User: The target is a DUF1543 domain-containing protein from an unclassified Rickettsia.

Target sequence: MKFFENQNNNKPKLFIFYLGGKIEKCNIEIHDVIFVVGQTDIEIANKIKEKWIGSIKSLHIDSWFMIENVDGFEIEVNQDKIKSTSNNLFLLI

Starting nanobody, numbered sequentially: QVQLVESGGGLVQAGGSLRLSCAASGFTSSNTLSYWYRQAPGKEREWVAAIDSSGSDTRYADSVKGRFTISRDNAKNTVYLQMNSLKPEDTAVYYCNVFATDSDGRLGFYWGQGTQVTVSA

Predicted complex (target, then binder):
Amino acid sequence: MKFFENQNNNKPKLFIFYLGGKIEKCNIEIHDVIFVVGQTDIEIANKIKEKWIGSIKSLHIDSWFMIENVDGFEIEVNQDKIKSTSNNLFLLI
Amino acid sequence: QVQLVESGGGLVQAGGSLRLSCAASGFTSSNTLSYWYRQAPGKEREWVAAIDSSGSDTRYADSVKGRFTISRDNAKNTVYLQMNSLKPEDTAVYYCNVFATDSDGRLGFYWGQGTQVTVSA
């Protein structure tokens, strides 16, 4: 499976991943939903590994897709660095 | 069902070279992303290199740039790590890691059991 047909000159894209696996020393499977922004297959897969909270040896992807539109509205990743965003909001809480 | 077998590790003097191989089987597609990681005694596993499915996008940790080269032969389902100008600091167990879809259609990360590389002064 490839996320991008070519690994060069891609605009950043937003992906959602439904992850599954196990926590260390626990036999119960857990699931998580993560959002990833990236421009290459290598970058996307690295971010999945970094965001997974369970045992990395058990990590699998149950489903994923690139989010390009929602309810008829096109979704784009803003390429400008964030000056005051939701990322900074968690620091204010 | 998915199997990764690393080989090519061993003992080598500083300044020497080794070539690691990671032979893979049990995948439904050659569209795989491949990584090398290493773990020295008492340290956390660290990323070393990555290569995309075509072999055209390669990435390296700063500590190995210019000395290590990752490559792949998709006809053999094998990924290589050419290690030149080896230093004692490169001593570690080297692990192959592959992002791929298995024969059951499950997309995941697969790890080999590792191969020991020891670089003596």

Advisor: All structures and binding outcomes here are computed predictions, not measurements.

User: What happens when the binder takes L33Y, D52F and F109Y?

Advisor: Predicted affinity decreases sharply, and no reliable pose emerges. Originally, L33 in CDR1 rests on target D41, D52 in CDR2 on target Q7 and I42, and F109 in CDR3 on target A45, I48, K49, L59 and I61. Larger side chains may crowd these sites, but no single change can be blamed.

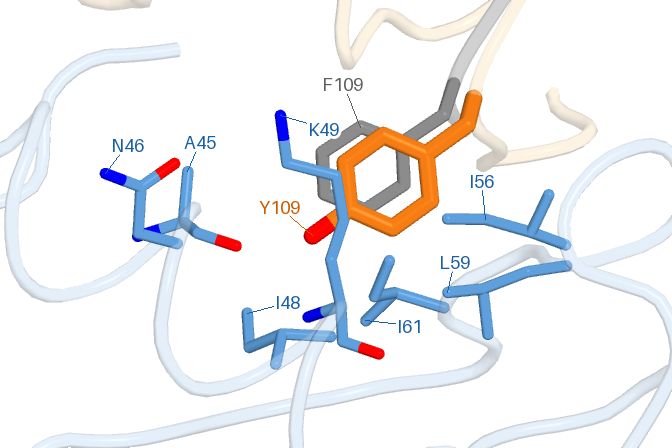
F109Y overlaid on the earlier pose near target A45, I48 and K49, with the old side chain gray, the new one orange and target residues blue. Each close-up shows one of several predicted models, with close polar atoms joined by dashes; the text counts only contacts that most of the models share.

User: What about N31P, D57E, T101I and R106N?

Advisor: The predicted effect is strongly negative. In CDR1, proline, which has no amide hydrogen, loses N31's backbone hydrogen bond with target M1. In CDR3, N106 loses target H60, although I101 reaches M1. E57 in CDR2 trades target Q7 for T40.

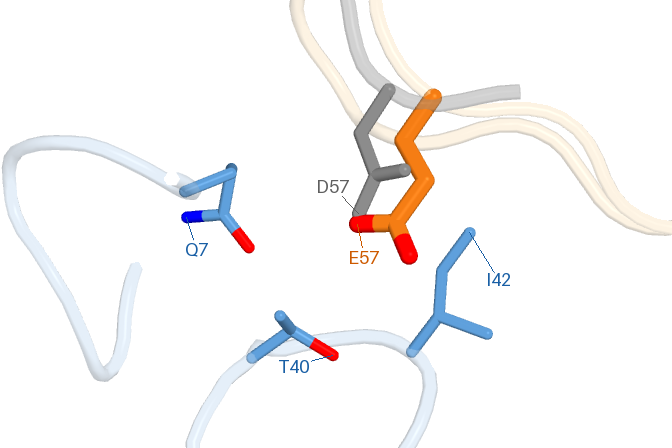
D57E with target Q7, T40 and I42.

User: And A50L, D52F and F109D?

Advisor: Predicted affinity decreases greatly, leaving no dependable pose. Binder A50 and D52 both lie against target I42, where extra bulk may not fit. Aspartate at 109 would also put a charge into a largely hydrophobic patch.

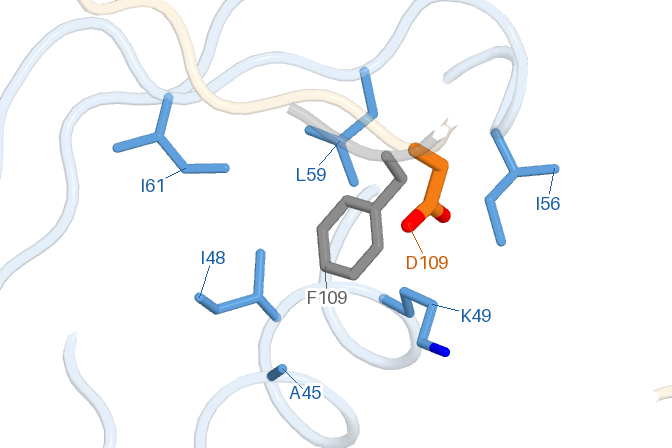
F109D overlaid on the earlier pose near target I48, L59 and I61.

User: What does G108K do in CDR3?

Advisor: Predicted affinity is essentially unchanged. The glycine only grazes the target, whereas lysine rests on its H60. Binder R106 gains a salt bridge with target D62, but F109 loses target I61, so the effects may cancel. The starting design stays.

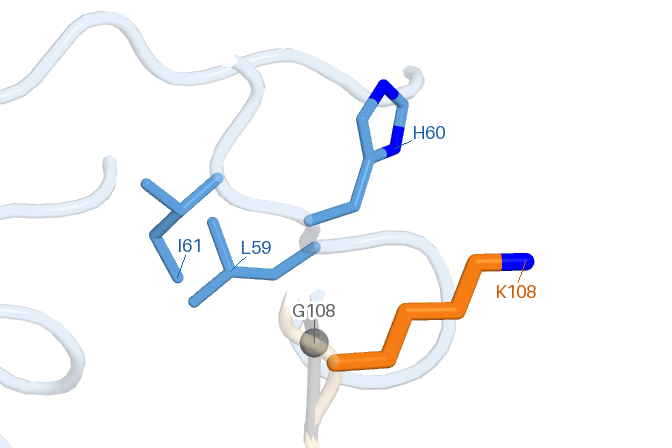
G108K with target L59, H60 and I61.

User: How about Y35N, F99Y and L107I?

Advisor: The predicted effect is negative. The shorter N35 in CDR1 loses tyrosine's hydrogen bond to the target's I42 backbone. In CDR3, Y99 hydrogen-bonds to target K49 but leaves F3 and I61, while I107 keeps the backbone bond with I61. Binder F109 also loses target A45 and I48.

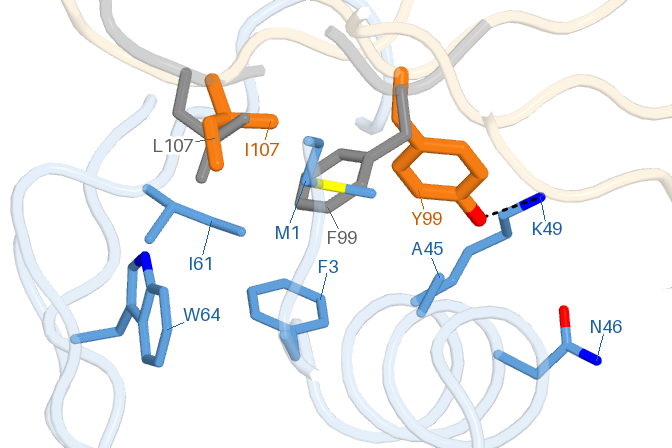
L107I and F99Y with target M1, F3, K49 and I61.

User: What if the changes are L33R, Y35F and F99T?

Advisor: Predicted affinity decreases steeply, with no credible pose. F35 lacks the hydroxyl that bonds to target I42, and T99 offers less surface for target F3, A45 and I61. Arginine might seem to suit target D41, but nothing here supports that pairing.

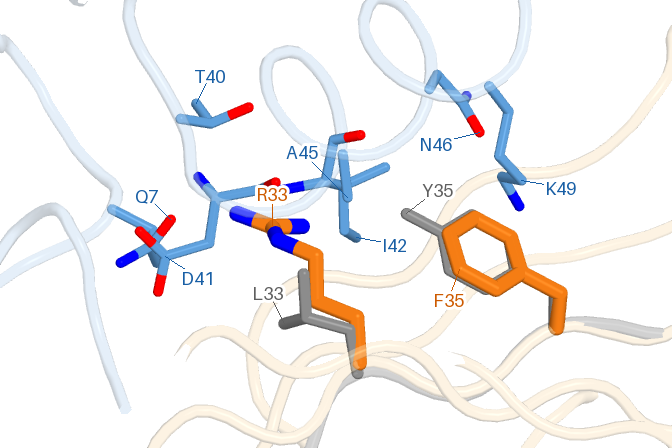
Y35F and L33R overlaid on the earlier pose near target D41, I42 and N46.

User: And Y35H alone?

Advisor: It has a large negative predicted effect. The pose shifts, and histidine lies against target W64 instead of bonding to I42. Binder N31 and L33 lose their packing on target M1, K2 and D41. Tyrosine's reach and hydroxyl probably help position the whole binder.

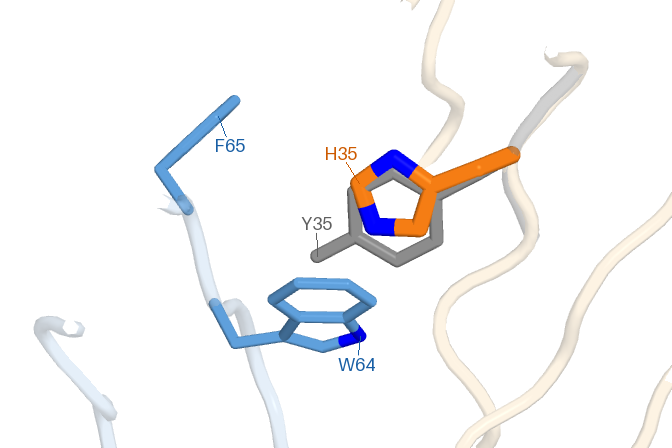
Y35H with target W64 and F65, the old binder overlaid on the new pose.

User: What comes of F99Y, T101Y and L107I?

Advisor: Predicted affinity decreases. All three new side chains touch target M1, and Y99 bonds to the target's A45 backbone. Yet position 99 again leaves target F3 and I61, and F109 again loses target A45 and I48. The new contacts apparently fail to make up for that hydrophobic packing.

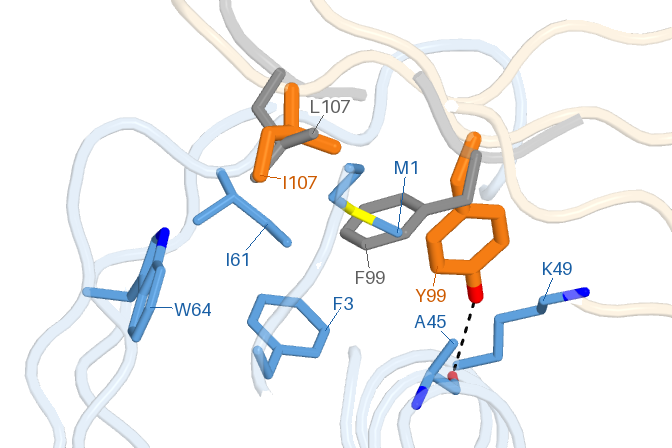
F99Y and L107I with target M1, F3, A45 and I61.

User: What does L33I do?

Advisor: Predicted affinity increases. Isoleucine keeps the contact with target D41 and adds I42, although F109 loses target I61. Branching nearer the backbone seems to fit this helix surface better. This becomes the best design so far.

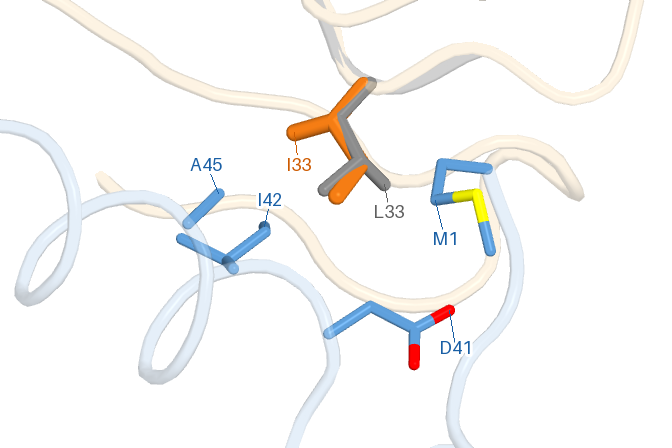
L33I with target D41, I42 and A45.

User: On that design, what about N31Q, Y35W, D52T and N97G?

Advisor: The predicted effect is heavily negative, and the binder docks differently. W35 moves from target N46 and K49 to F3 and F4, and T52 from target Q7 and I42 to D62 and W64. Q31 loses target M1, and G97 in CDR3 has no side chain to hydrogen-bond with target K49.

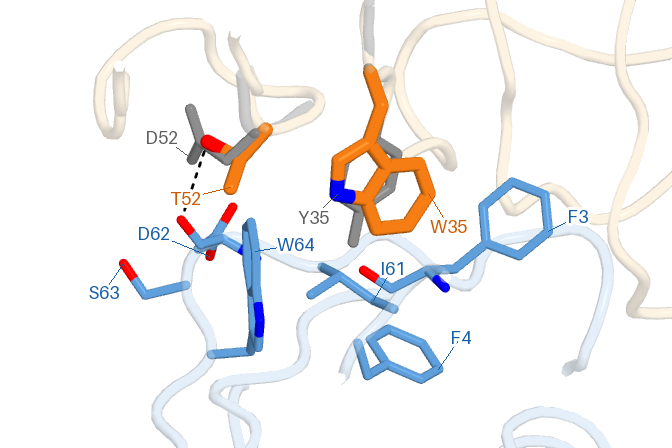
Y35W and D52T with target F3, F4, D62 and W64, the old binder overlaid on the new pose.

User: How do N31D, S34V, F99L and A100G fare?

Advisor: Together they increase predicted affinity. D31 keeps the backbone bond with target M1 and adds contact with K2, whose charge may suit it. L99 keeps target M1 and F3 but gives up A45 and I61, while F109 gains a backbone bond with target L59. V34 and G100 make no lasting target contact. Credit cannot be divided, and all four carry forward in the best design so far.

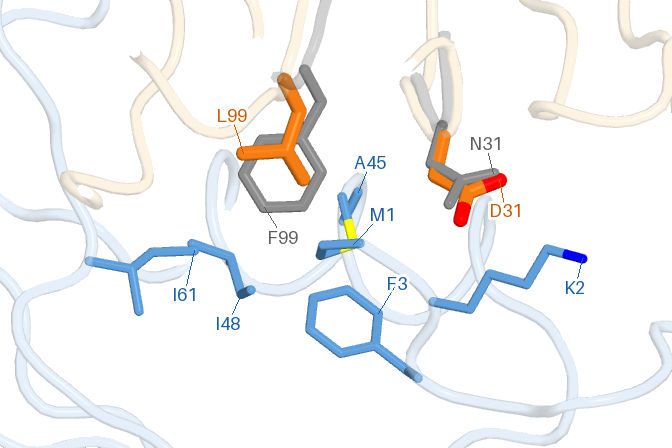
F99L and N31D with target M1, K2, F3 and I61.

User: What about D52N, L99F, D104R and L107Y?

Advisor: Predicted affinity decreases substantially. N52 and Y107 keep their predecessors' contacts, and R104 in CDR3 stays off the target. F99 regains target A45 and I61, but F109's bond with target L59 and D31's contact with target K2 disappear. These differences hardly explain so large a drop.

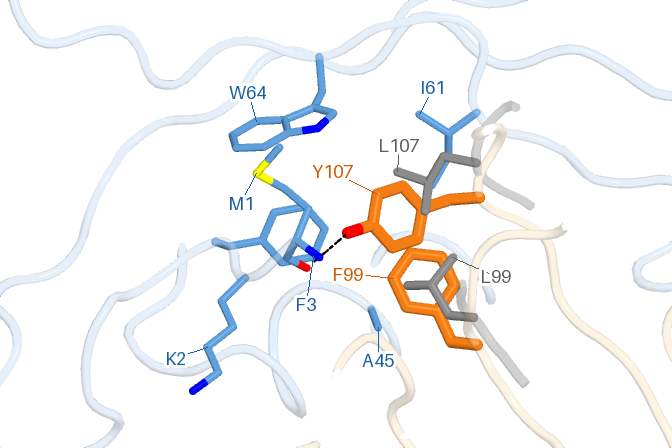
L107Y and L99F with target M1, F3, A45 and I61.

User: And I33R, N97E, G108L and F109M?

Advisor: The predicted effect is severely negative, with no trustworthy pose. Arginine replaces a compact hydrophobic group on target M1, D41 and I42, and methionine removes the ring beside target I48 and L59. E97 and L108 add bulk near target K49 and H60. Any of these could contribute.

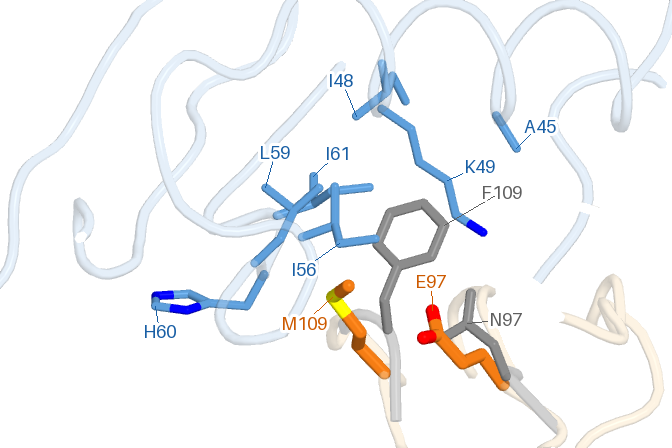
F109M and N97E overlaid on the earlier pose near target I48, K49 and L59.

User: What does F109Y do by itself?

Advisor: The predicted effect is neutral. Tyrosine keeps the ring's contacts, reaches target I61 and bonds to the target's A45 backbone, while D31 loses target K2. Either ring seems acceptable, which suggests the first design suffered from its other changes. F109 stays.

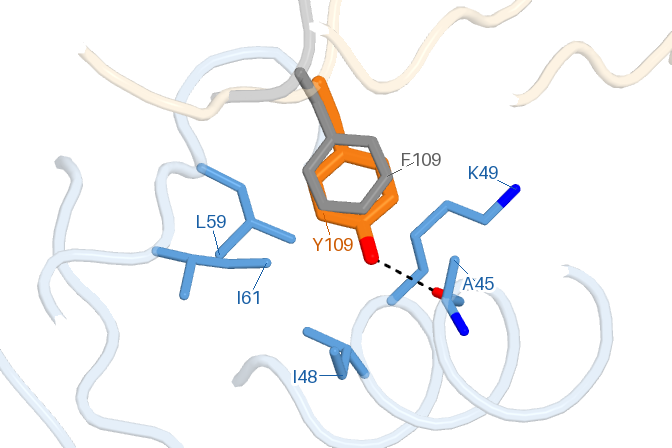
F109Y with target A45, I48, K49, L59 and I61.

User: How about S29G, L99F and R106S?

Advisor: Predicted affinity decreases. S106 loses arginine's hydrogen bond and packing with target H60, and G29 in CDR1 drops a faint contact with target M1. Restoring F99 again coincides with F109 losing its bond to target L59, hinting that the smaller leucine lets CDR3 settle against that strand.

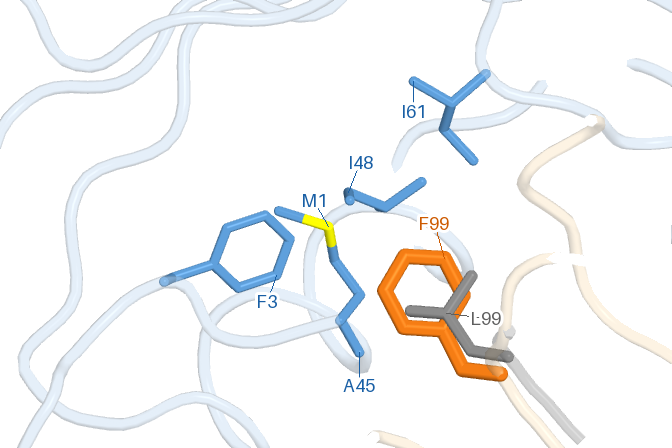
L99F with target M1, F3, A45 and I61.

User: What happens with N97D?

Advisor: Predicted affinity stays about level. The hydrogen bond with target K49 becomes a salt bridge, but the cost of stripping water from a charged group may offset the attraction. N97 is retained.

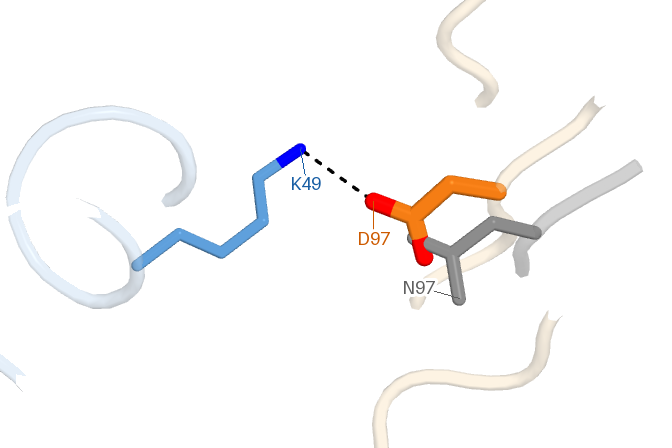
N97D with target K49.

User: And I33N?

Advisor: The predicted effect is negative. Asparagine only brushes target M1 and D41 and loses I42. Binder Y35, D52 and L99 also lose some packing. With the size similar, the result suggests that position 33 needs hydrophobic character.

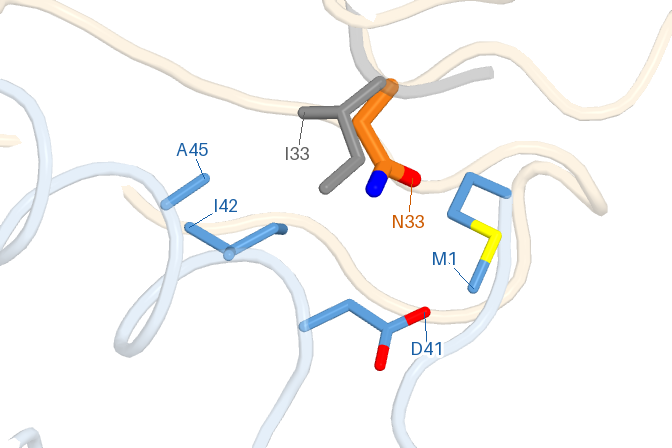
I33N with target M1, D41 and I42.

User: What about T28A, L107E and G108A?

Advisor: Predicted affinity increases. A108 rests on target H60, which glycine only skimmed. E107 loses side-chain packing on target I61 but keeps their backbone bond and the contact with M1. A28 in CDR1 stays clear of the target. Alanine might steady CDR3, though no change is isolated. All three join the best design so far.

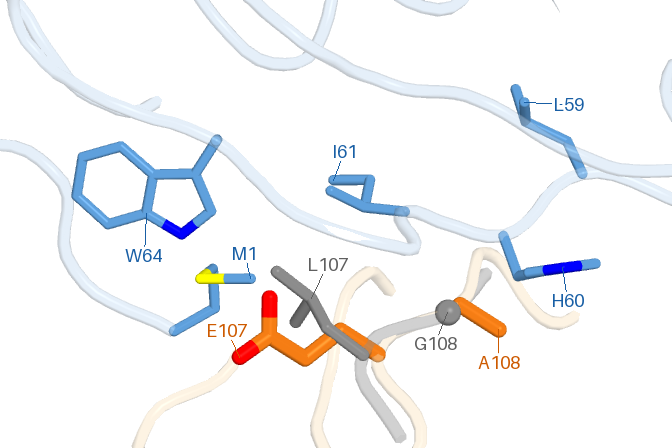
L107E and G108A with target M1, H60 and I61.

User: What do D31I, Y35K, I51M and D57G do?

Advisor: Predicted affinity decreases drastically, and no convincing pose remains. K35 removes the tyrosine lying across target I42, A45, N46 and K49, and brings a like charge near K49. G57 removes a side chain touching target Q7 and I42. D31 bonds to target M1 through its backbone and I51 hardly meets the target, so their replacements are harder to judge.

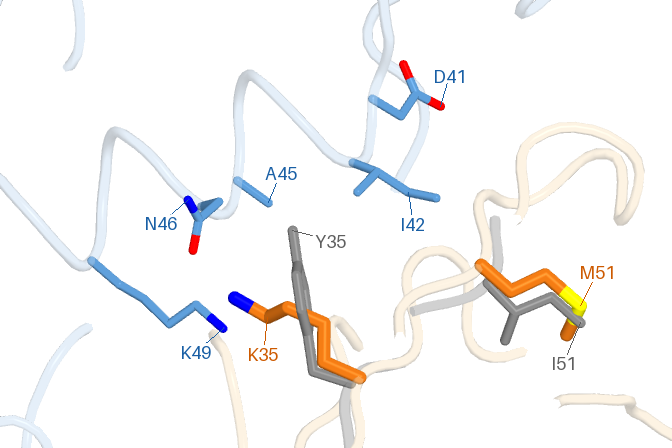
Y35K and I51M overlaid on the earlier pose near target I42, N46 and K49.

User: Which design is best overall?

Advisor: The one carrying T28A, N31D, L33I, S34V, F99L, A100G, L107E and G108A. Its predicted affinity is far above that of the start, and its interface is modelled with confidence.

Final sequence: QVQLVESGGGLVQAGGSLRLSCAASGFASSDTIVYWYRQAPGKEREWVAAIDSSGSDTRYADSVKGRFTISRDNAKNTVYLQMNSLKPEDTAVYYCNVLGTDSDGREAFYWGQGTQVTVSA

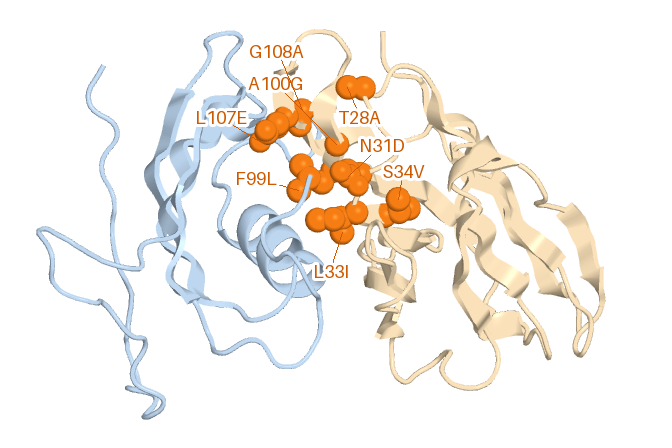
The final complex, with the target pale blue, the binder pale orange and side chains that differ from the start as orange spheres.

User: What does this target want from a binder?

Advisor: Along the target helix from D41 to K49, the predictions favor isoleucine at binder position 33 and tyrosine at 35. Binder A50, D52, D57 and R59 gather around target I42. Target K49 takes hydrogen bonds from framework Y37 and from N97, where aspartate does about as well.

Along the target's L59 to I61 strand, they favor backbone hydrogen bonds from binder positions 107 and 109, with phenylalanine or tyrosine at 109 against target I48 and L59. The best design also sets R106 and A108 on target H60, framework W111 on target I56, and D31 and L99 at the target's N terminus, though these choices are not tested singly.

The predictions argue against replacing Y35 or making position 33 polar. Less certainly, since the changes come in groups, they disfavor bulky residues at 33, 50 or 52, aromatic rings at 99, and losing R106 or the ring at 109. An extra hydrogen bond or salt bridge does not by itself guarantee higher predicted affinity.